Nanobody replacements against a Digenea ubiquitin-like domain

Covering a patch where leucines and a phenylalanine lie among arginines, lysines and glutamates is an awkward chemical problem: a binder has to bury the greasy groups without leaving the charged ones stranded. Here that patch spanned strands and loops of a ubiquitin-like domain-containing protein from Digenea, and the binder was a nanobody. All structures and outcomes were computer predictions, untested by experiment.

The target sequence, possibly one domain of the full protein: MVSMVLREVYLVVRRKKTTIHLNAKESTTVGEVKQMIEGILKVPPADQLLLKHQTEMKNEKTLASYNLNAQTARAHMPATLGLCLRDKGEF

The starting nanobody: QVQLQESGGGLVQAGGSLRLSCAASGRTSSAIIRGWFRQAPGKEREFVAAIMVSSGRTNYADSVKGRFTISRDNAKNTVYLQMNSLKPEDTAVYYCAAKTFSYYDDGYDYWGQGTQVTVSS

The predicted pose of the binder on its target:
Amino acid sequence: MVSMVLREVYLVVRRKKTTIHLNAKESTTVGEVKQMIEGILKVPPADQLLLKHQTEMKNEKTLASYNLNAQTARAHMPATLGLCLRDKGEF
Amino acid sequence: QVQLQESGGGLVQAGGSLRLSCAASGRTSSAIIRGWFRQAPGKEREFVAAIMVSSGRTNYADSVKGRFTISRDNAKNTVYLQMNSLKPEDTAVYYCAAKTFSYYDDGYDYWGQGTQVTVSS
Repeated sequence: MVSMVLREVYLVVRRKKTTIHLNAKESTTVGEVKQMIEGILKVPPADQLLLKHQTEMKNEKTLASYNLNAQTARAHMPATLGLCLRDKGEF
Repeated sequence: QVQLQESGGGLVQAGGSLRLSCAASGRTSSAIIRGWFRQAPGKEREFVAAIMVSSGRTNYADSVKGRFTISRDNAKNTVYLQMNSLKPEDTAVYYCAAKTFSYYDDGYDYWGQGTQVTVSS
């Protein structure tokens, strides 16, 4: 098994009743995750607020910097992130 | 549990200014957003402004951009709304609100009782 394959990060992004399953890498930035979410929900990254627990995740930071890696965010036990969307100017 | 109390409302002439305050009591460590809403008679409640607790990033309704400023005093656990260049259309009951962290529900969970702002021409 090639170690590069084993470095995937599995995420579950939740907002209300919406659940999105994403695969990423430890080096993926939060901004790139928001672009993946844009592809699914059609909401620009600027209108997204992505949270690990109570902390806003910043666009330029990697998933690894938030302790999201192949050991903490596995396929059978993914890491859960919260999502808020801007609607009519409101977050 | 969080309780929110607005103050600073009143009667003001058009072109004037008011500063609203929203003091939070209880623990607010789970709040992620503090905001202001308003409701005029016969209309639905509308968003005015919000501030992200962790980053300080602000967000405004188009109708108030450039005239209203939201700010937060962390030491006092208080959020302010500075309202400048007030118009009669700004007349409403203003509510402060707080959104707490939840993976399942991202609505505002806590609301104040409201403070009346009346802008006369």

Residues are numbered sequentially along each chain, without an antibody numbering scheme. Every replacement was made in the nanobody, and each trial was built on and compared with the running best, initially the starting design.

Trial 1 combined S54N in CDR2 with D106H in CDR3, and ranked lower. Ser54 had only grazed target Glu56, whereas Asp106 had formed salt bridges with target Arg15 and Lys16. The variant could not be placed reliably. Losing a negative charge beside those basic residues is a plausible cause, though neither replacement was tested alone.

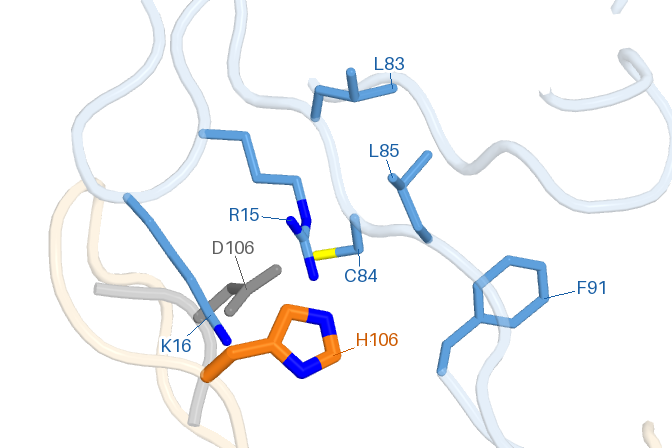
D106H near target Arg15, Lys16 and Cys84, with the old side chain in gray, the new one in orange and target residues in blue. In every panel, a dashed line is a polar contact in that particular model; the discussion ignores those that don't recur across predictions.

In trial 2, K99L in CDR3 was predicted to be harmful. Lys99 had hydrogen bonded to the backbone of target Phe91. Leucine's side chain cannot donate that bond, which may be why no dependable binding arrangement emerged.

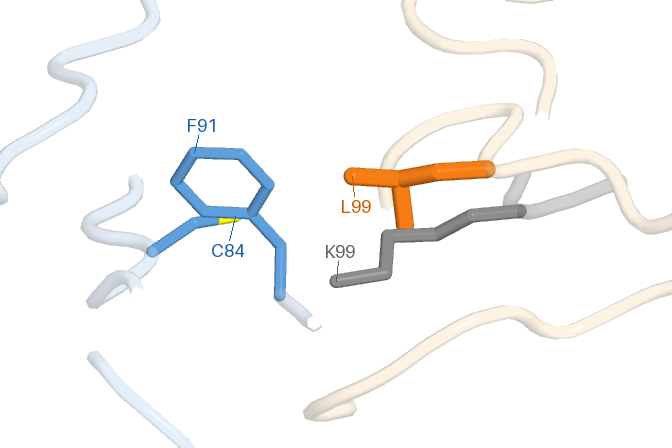
K99L beside target Cys84 and Phe91.

With S30N in CDR1 and S54L in CDR2, trial 3 was predicted to bind worse. The serines had merely brushed target Gln54 and Glu56, respectively, yet the modelled complex became uncertain. Such faint contacts do not explain the result.

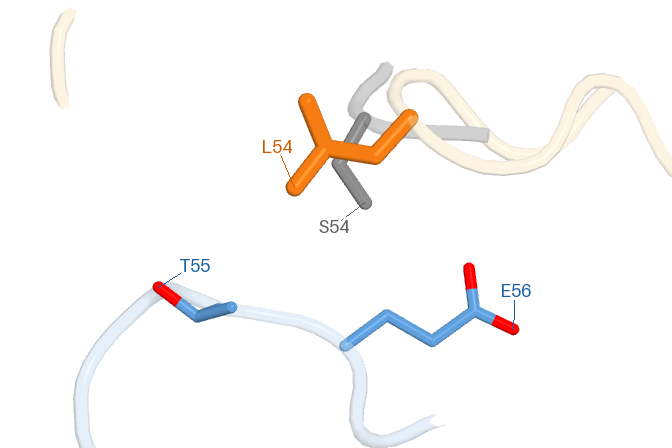
S54L beside target Thr55 and Glu56.

S30H alone, in trial 4, ranked about the same. Histidine skimmed target Gln54 just as serine had, suggesting room for a ring at this edge but little to gain from it. The running best kept its serine.

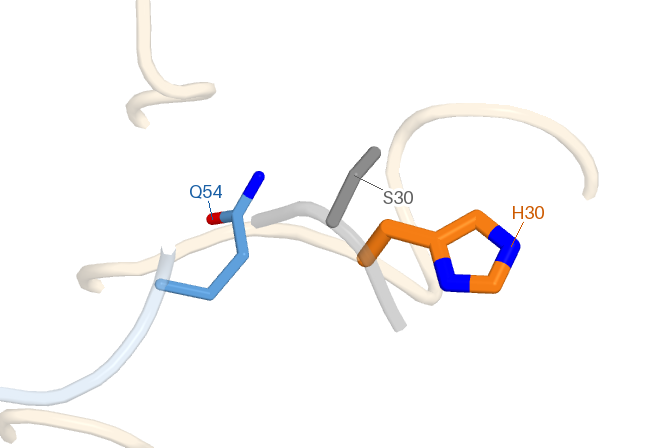
S30H beside target Gln54.

Trial 5 made R57K in CDR2 and was predicted to bind more weakly. Arg57 had formed a salt bridge with target Glu56, while also lying near the like charge of target Arg86. Lysine kept the charge, but its complex was poorly defined. Arginine's longer reach and flat, hydrogen-bonding guanidinium group may have mattered as well.

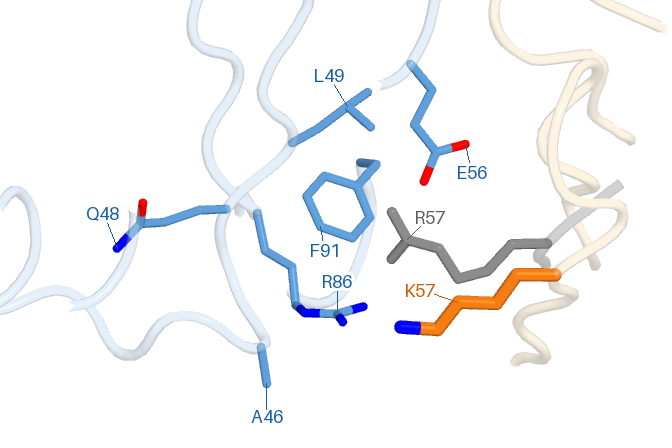
R57K among target Leu49, Glu56, Arg86 and Phe91.

The CDR2 pair M52W and S55P ranked lower in trial 6. Met52 had rested against target Leu49, and Ser55 had hydrogen bonded to target Glu56. No convincing pose remained. Tryptophan adds considerable bulk, while proline removes the hydroxyl and constrains the loop, so either could have been responsible.

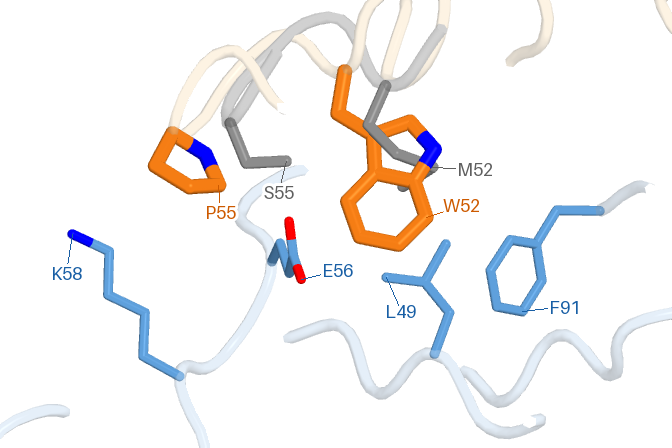
M52W and S55P near target Leu49, Glu56 and Phe91.

Trial 7 paired S54L with Y104E in CDR3 and was predicted to bind worse. Ser54 had been at the fringe of target Glu56, and Tyr104 in light contact with target Arg14 and Lys16. Glutamate might seem a natural partner for those positive charges, but the variant had no trustworthy placement, and the two effects could not be separated.

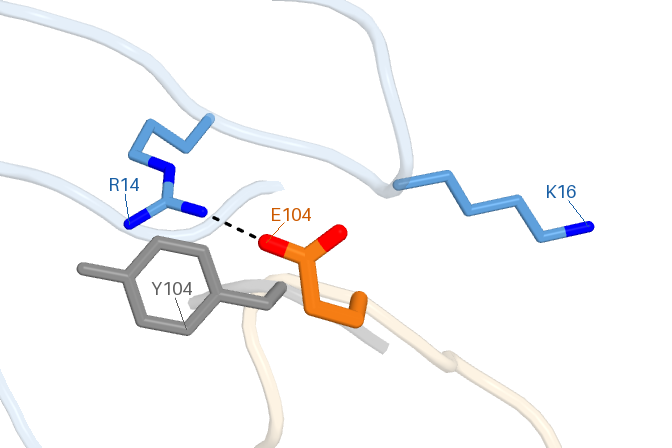
Y104E beside target Arg14 and Lys16.

N59D in CDR2, trial 8, was predicted to be harmless but no improvement. Asn59 had hydrogen bonded to target Arg86 and the backbone of target Gly89. Aspartate made a salt bridge with that arginine, but the backbone bond disappeared, as did packing between nanobody Ile33 and target Phe91. Gain and losses apparently cancelled, and the replacement was not kept.

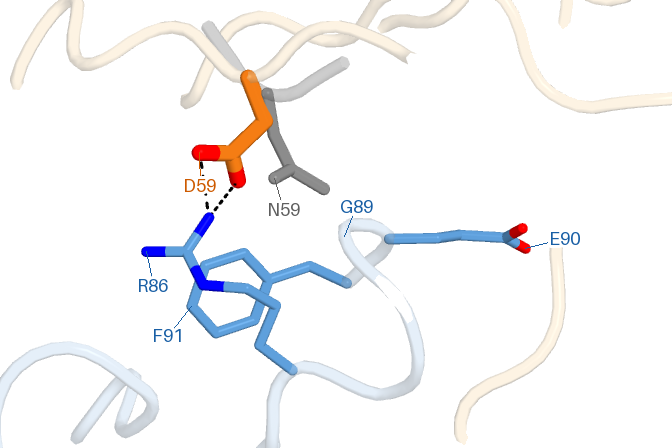
N59D near target Arg86, Gly89 and Glu90.

A lower ranking followed R57M and Y104E in trial 9. Methionine gave up the charge that had paired with target Glu56, while glutamate replaced the ring near target Arg14 and Lys16. The binding geometry was left unresolved. The missing salt bridge may have contributed, but both replacements remained suspects.

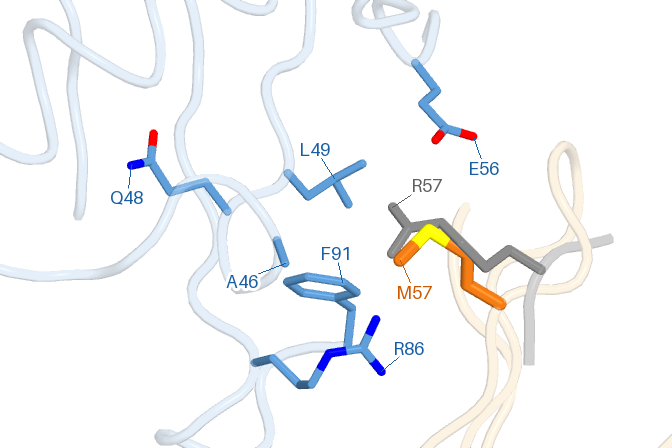
R57M among target Leu49, Glu56, Arg86 and Phe91.

Trial 10, D105G in CDR3, was predicted to be harmful. Asp105 had made no lasting contact with the target, so contacts cannot explain why the variant lacked a credible pose. Glycine may have made the loop too flexible.

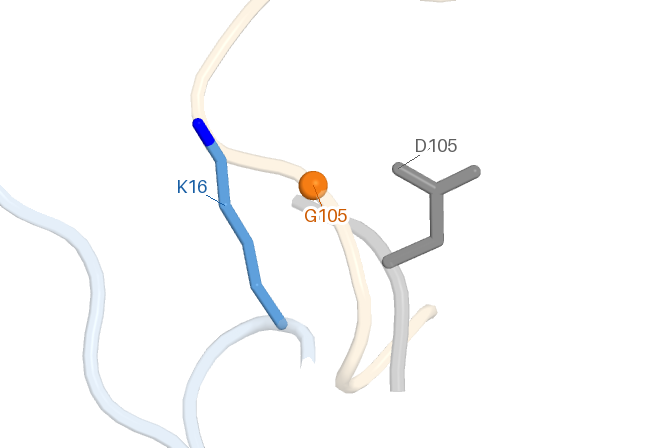
D105G near target Lys16.

Y103V and Y104R, together in trial 11, were predicted to bind more weakly. Tyr103 had lain across target Arg14, Thr80 and Gly82, with Tyr104 just reaching target Arg14 and Lys16. The new complex was too uncertain to inspect. Valine would cover less of the strands, and arginine would bring positive charge to an already basic patch; either might hurt.

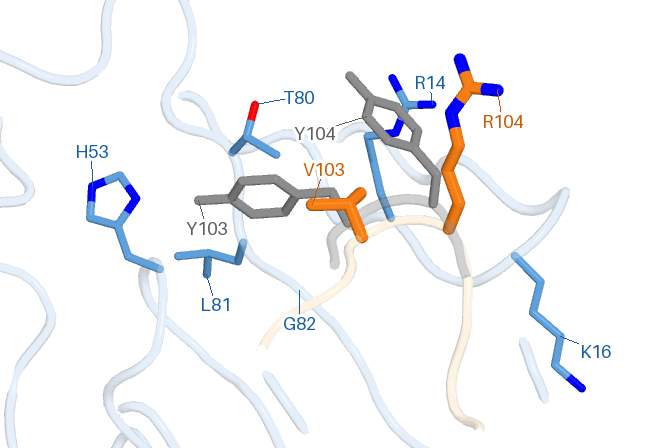
Y103V and Y104R near target Arg14, Lys16, Thr80 and Gly82.

K99F ranked lower in trial 12. Phenylalanine, like leucine, could not reproduce lysine's hydrogen bond to the backbone of target Phe91, and again no firm pose was found. Both results suggested that this position needed a polar tip more than hydrophobic surface.

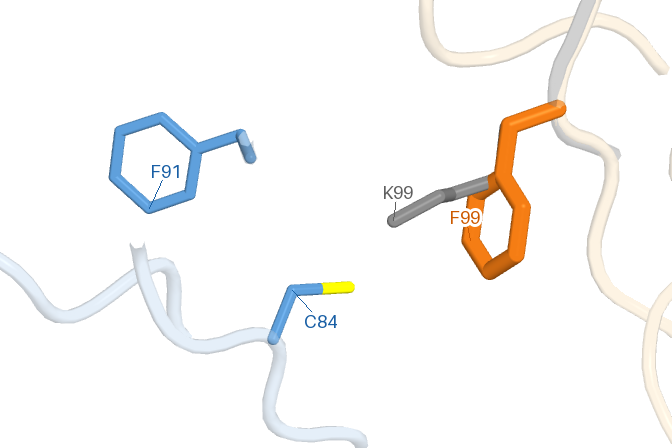
K99F near target Cys84 and Phe91, with the variant laid onto the earlier design's pose.

In trial 13, S29V in CDR1 left the ranking essentially unchanged. Serine had glanced off target Gln54, and valine made no persistent contact, so that touch seemed dispensable. The starting design remained the running best.

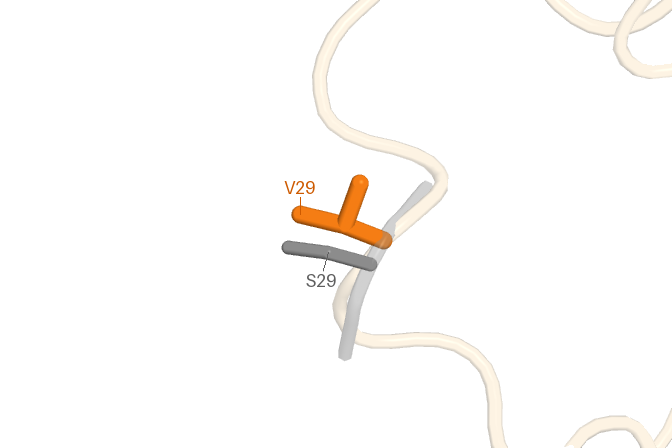
S29V, with no target residue close enough to be drawn.

Trial 14 joined M52W with R57I and was predicted to bind worse. It put a large ring where methionine had met target Leu49 and removed the salt bridge to target Glu56. The nanobody could not be positioned with confidence, and crowding, lost charge pairing or both could account for that.

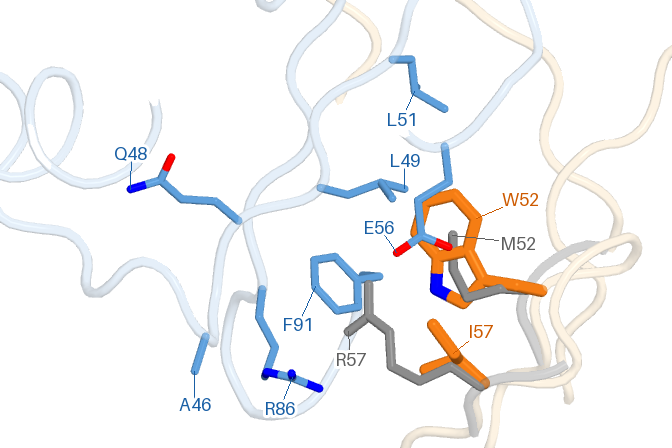
M52W and R57I near target Leu49, Glu56 and Arg86, with the variant laid onto the earlier design's pose.

Trial 15 combined S29I with M52I and ranked higher. Ile29 lost serine's faint touch on target Gln54 and gained nothing steady. Ile52 kept methionine's contact with target Leu49 and also packed against target Glu56. A compact, branched side chain may have fitted there more snugly, although neither replacement was isolated. Both were carried forward in the new running best.

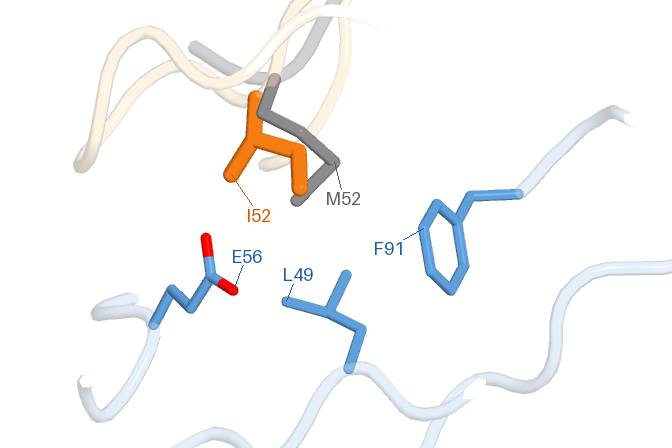
M52I beside target Leu49, Glu56 and Phe91.

I33T in CDR1 plus I52W ranked far lower in trial 16. In the running best, Ile33 had packed against target Leu49 and Phe91, and Ile52 against target Leu49 and Glu56. Making one smaller and polar and the other much larger probably disturbed this hydrophobic cluster, and no reliable complex was obtained. Tryptophan at 52 had fared poorly each time, though always alongside another replacement.

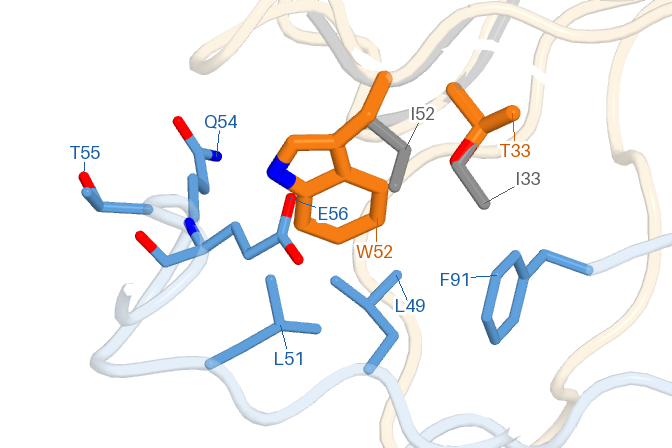
I52W and I33T near target Leu49, Leu51, Glu56 and Phe91, with the variant laid onto the earlier design's pose.

R57F, in trial 17, was predicted to bind far worse. Arg57 had by now been packing on target Phe91 as well as pairing with target Glu56, despite the nearby positive charges of target Lys34 and Arg86. Phenylalanine left the pose in doubt. Relief from repulsion apparently could not repay the loss of arginine's interactions.

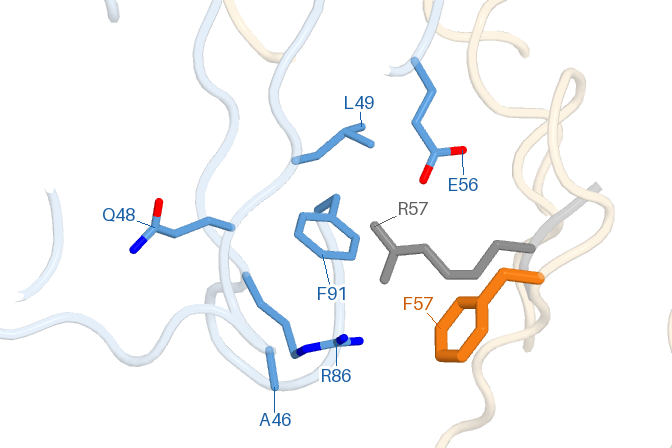
R57F among target Leu49, Glu56, Arg86 and Phe91.

Trial 18 made I33V and R57N, and was predicted to bind more weakly. Val33 lost target Leu49 and scarcely reached target Phe91, while Asn57 held no stable contact. Nanobody Ile32 gained packing on target Leu51, Ile52 shifted from target Glu56 to Phe91, and Ser54 traded its bond to that glutamate's backbone for one to its side chain. Framework Phe47 lost target Gly89. The rearrangement seemingly did not compensate for the shorter side chains.

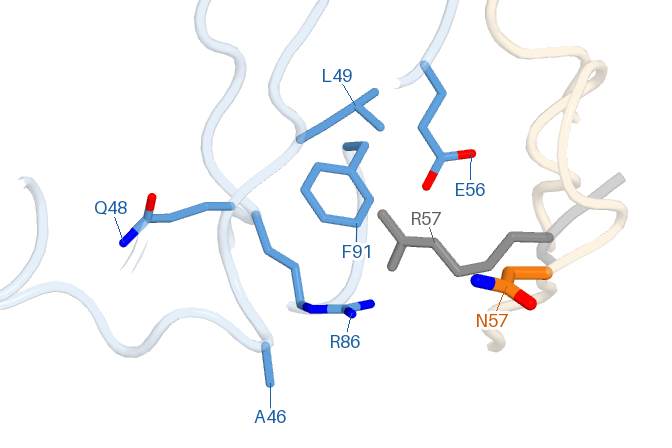
R57N among target Leu49, Glu56, Arg86 and Phe91.

D105A, in trial 19, ranked far higher. Aspartate had lacked a steady partner, and alanine only grazed target Lys16. The clearer change was next door: nanobody Asp106 exchanged its salt bridge with target Lys16 for packing against it, and gained a hydrogen bond to the backbone of target Leu85. Alanine may have let the loop settle by removing a charge next to Asp106 without adding glycine's flexibility, though glycine had been tried on an earlier running best. The replacement was kept.

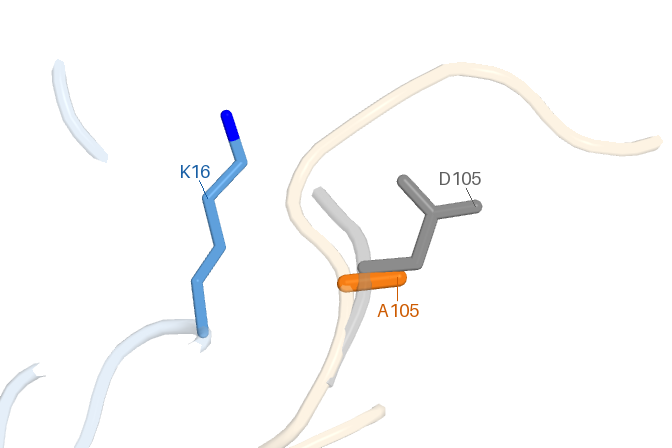
D105A near target Lys16.

The best design overall carried S29I, M52I and D105A. It ranked far higher than the start, with moderate confidence in its predicted interface.

Its sequence: QVQLQESGGGLVQAGGSLRLSCAASGRTISAIIRGWFRQAPGKEREFVAAIIVSSGRTNYADSVKGRFTISRDNAKNTVYLQMNSLKPEDTAVYYCAAKTFSYYADGYDYWGQGTQVTVSS

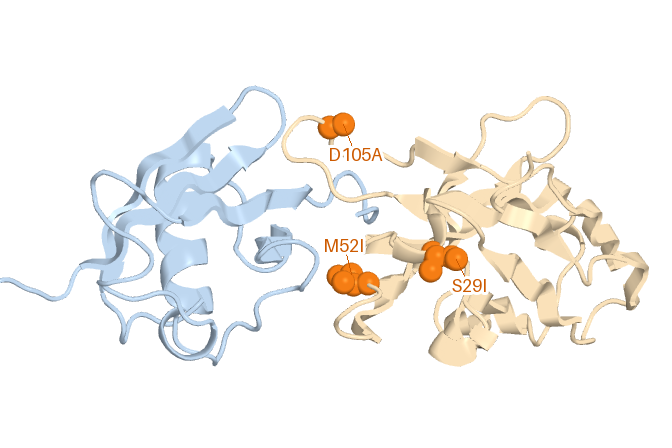
The whole final complex, with the target in pale blue, the nanobody in pale orange and the side chains that differ from the start as orange spheres.

For this target, the predictions favored medium-sized aliphatic side chains, nanobody Ile33 and Ile52, over target Leu49. Aromatic residues supplied further coverage: Tyr103 lay on the strands around target Arg14 and Gly82, and Phe101 on target Leu51, while Phe37, Phe47 and Tyr108 met the target's tail around Glu90, although of these only Tyr103 was ever varied. The polar anchors were Arg57, supported by Ser54 and Ser55, at target Glu56; Lys99 at the backbone of target Phe91; and Asp106 at target Arg15 and the backbone of target Leu85. Position 105 did best with small, uncharged alanine, while 29, 30 and 59 tolerated the single replacements tried.

The predictions argued against hydrophobic residues at 99, glycine at 105 and giving up arginine at 57, even for lysine. More tentatively, because the evidence came from paired replacements, they also disfavored tryptophan at 52, smaller residues at 33, and replacing Ser54, Ser55, Tyr103, Tyr104 or Asp106.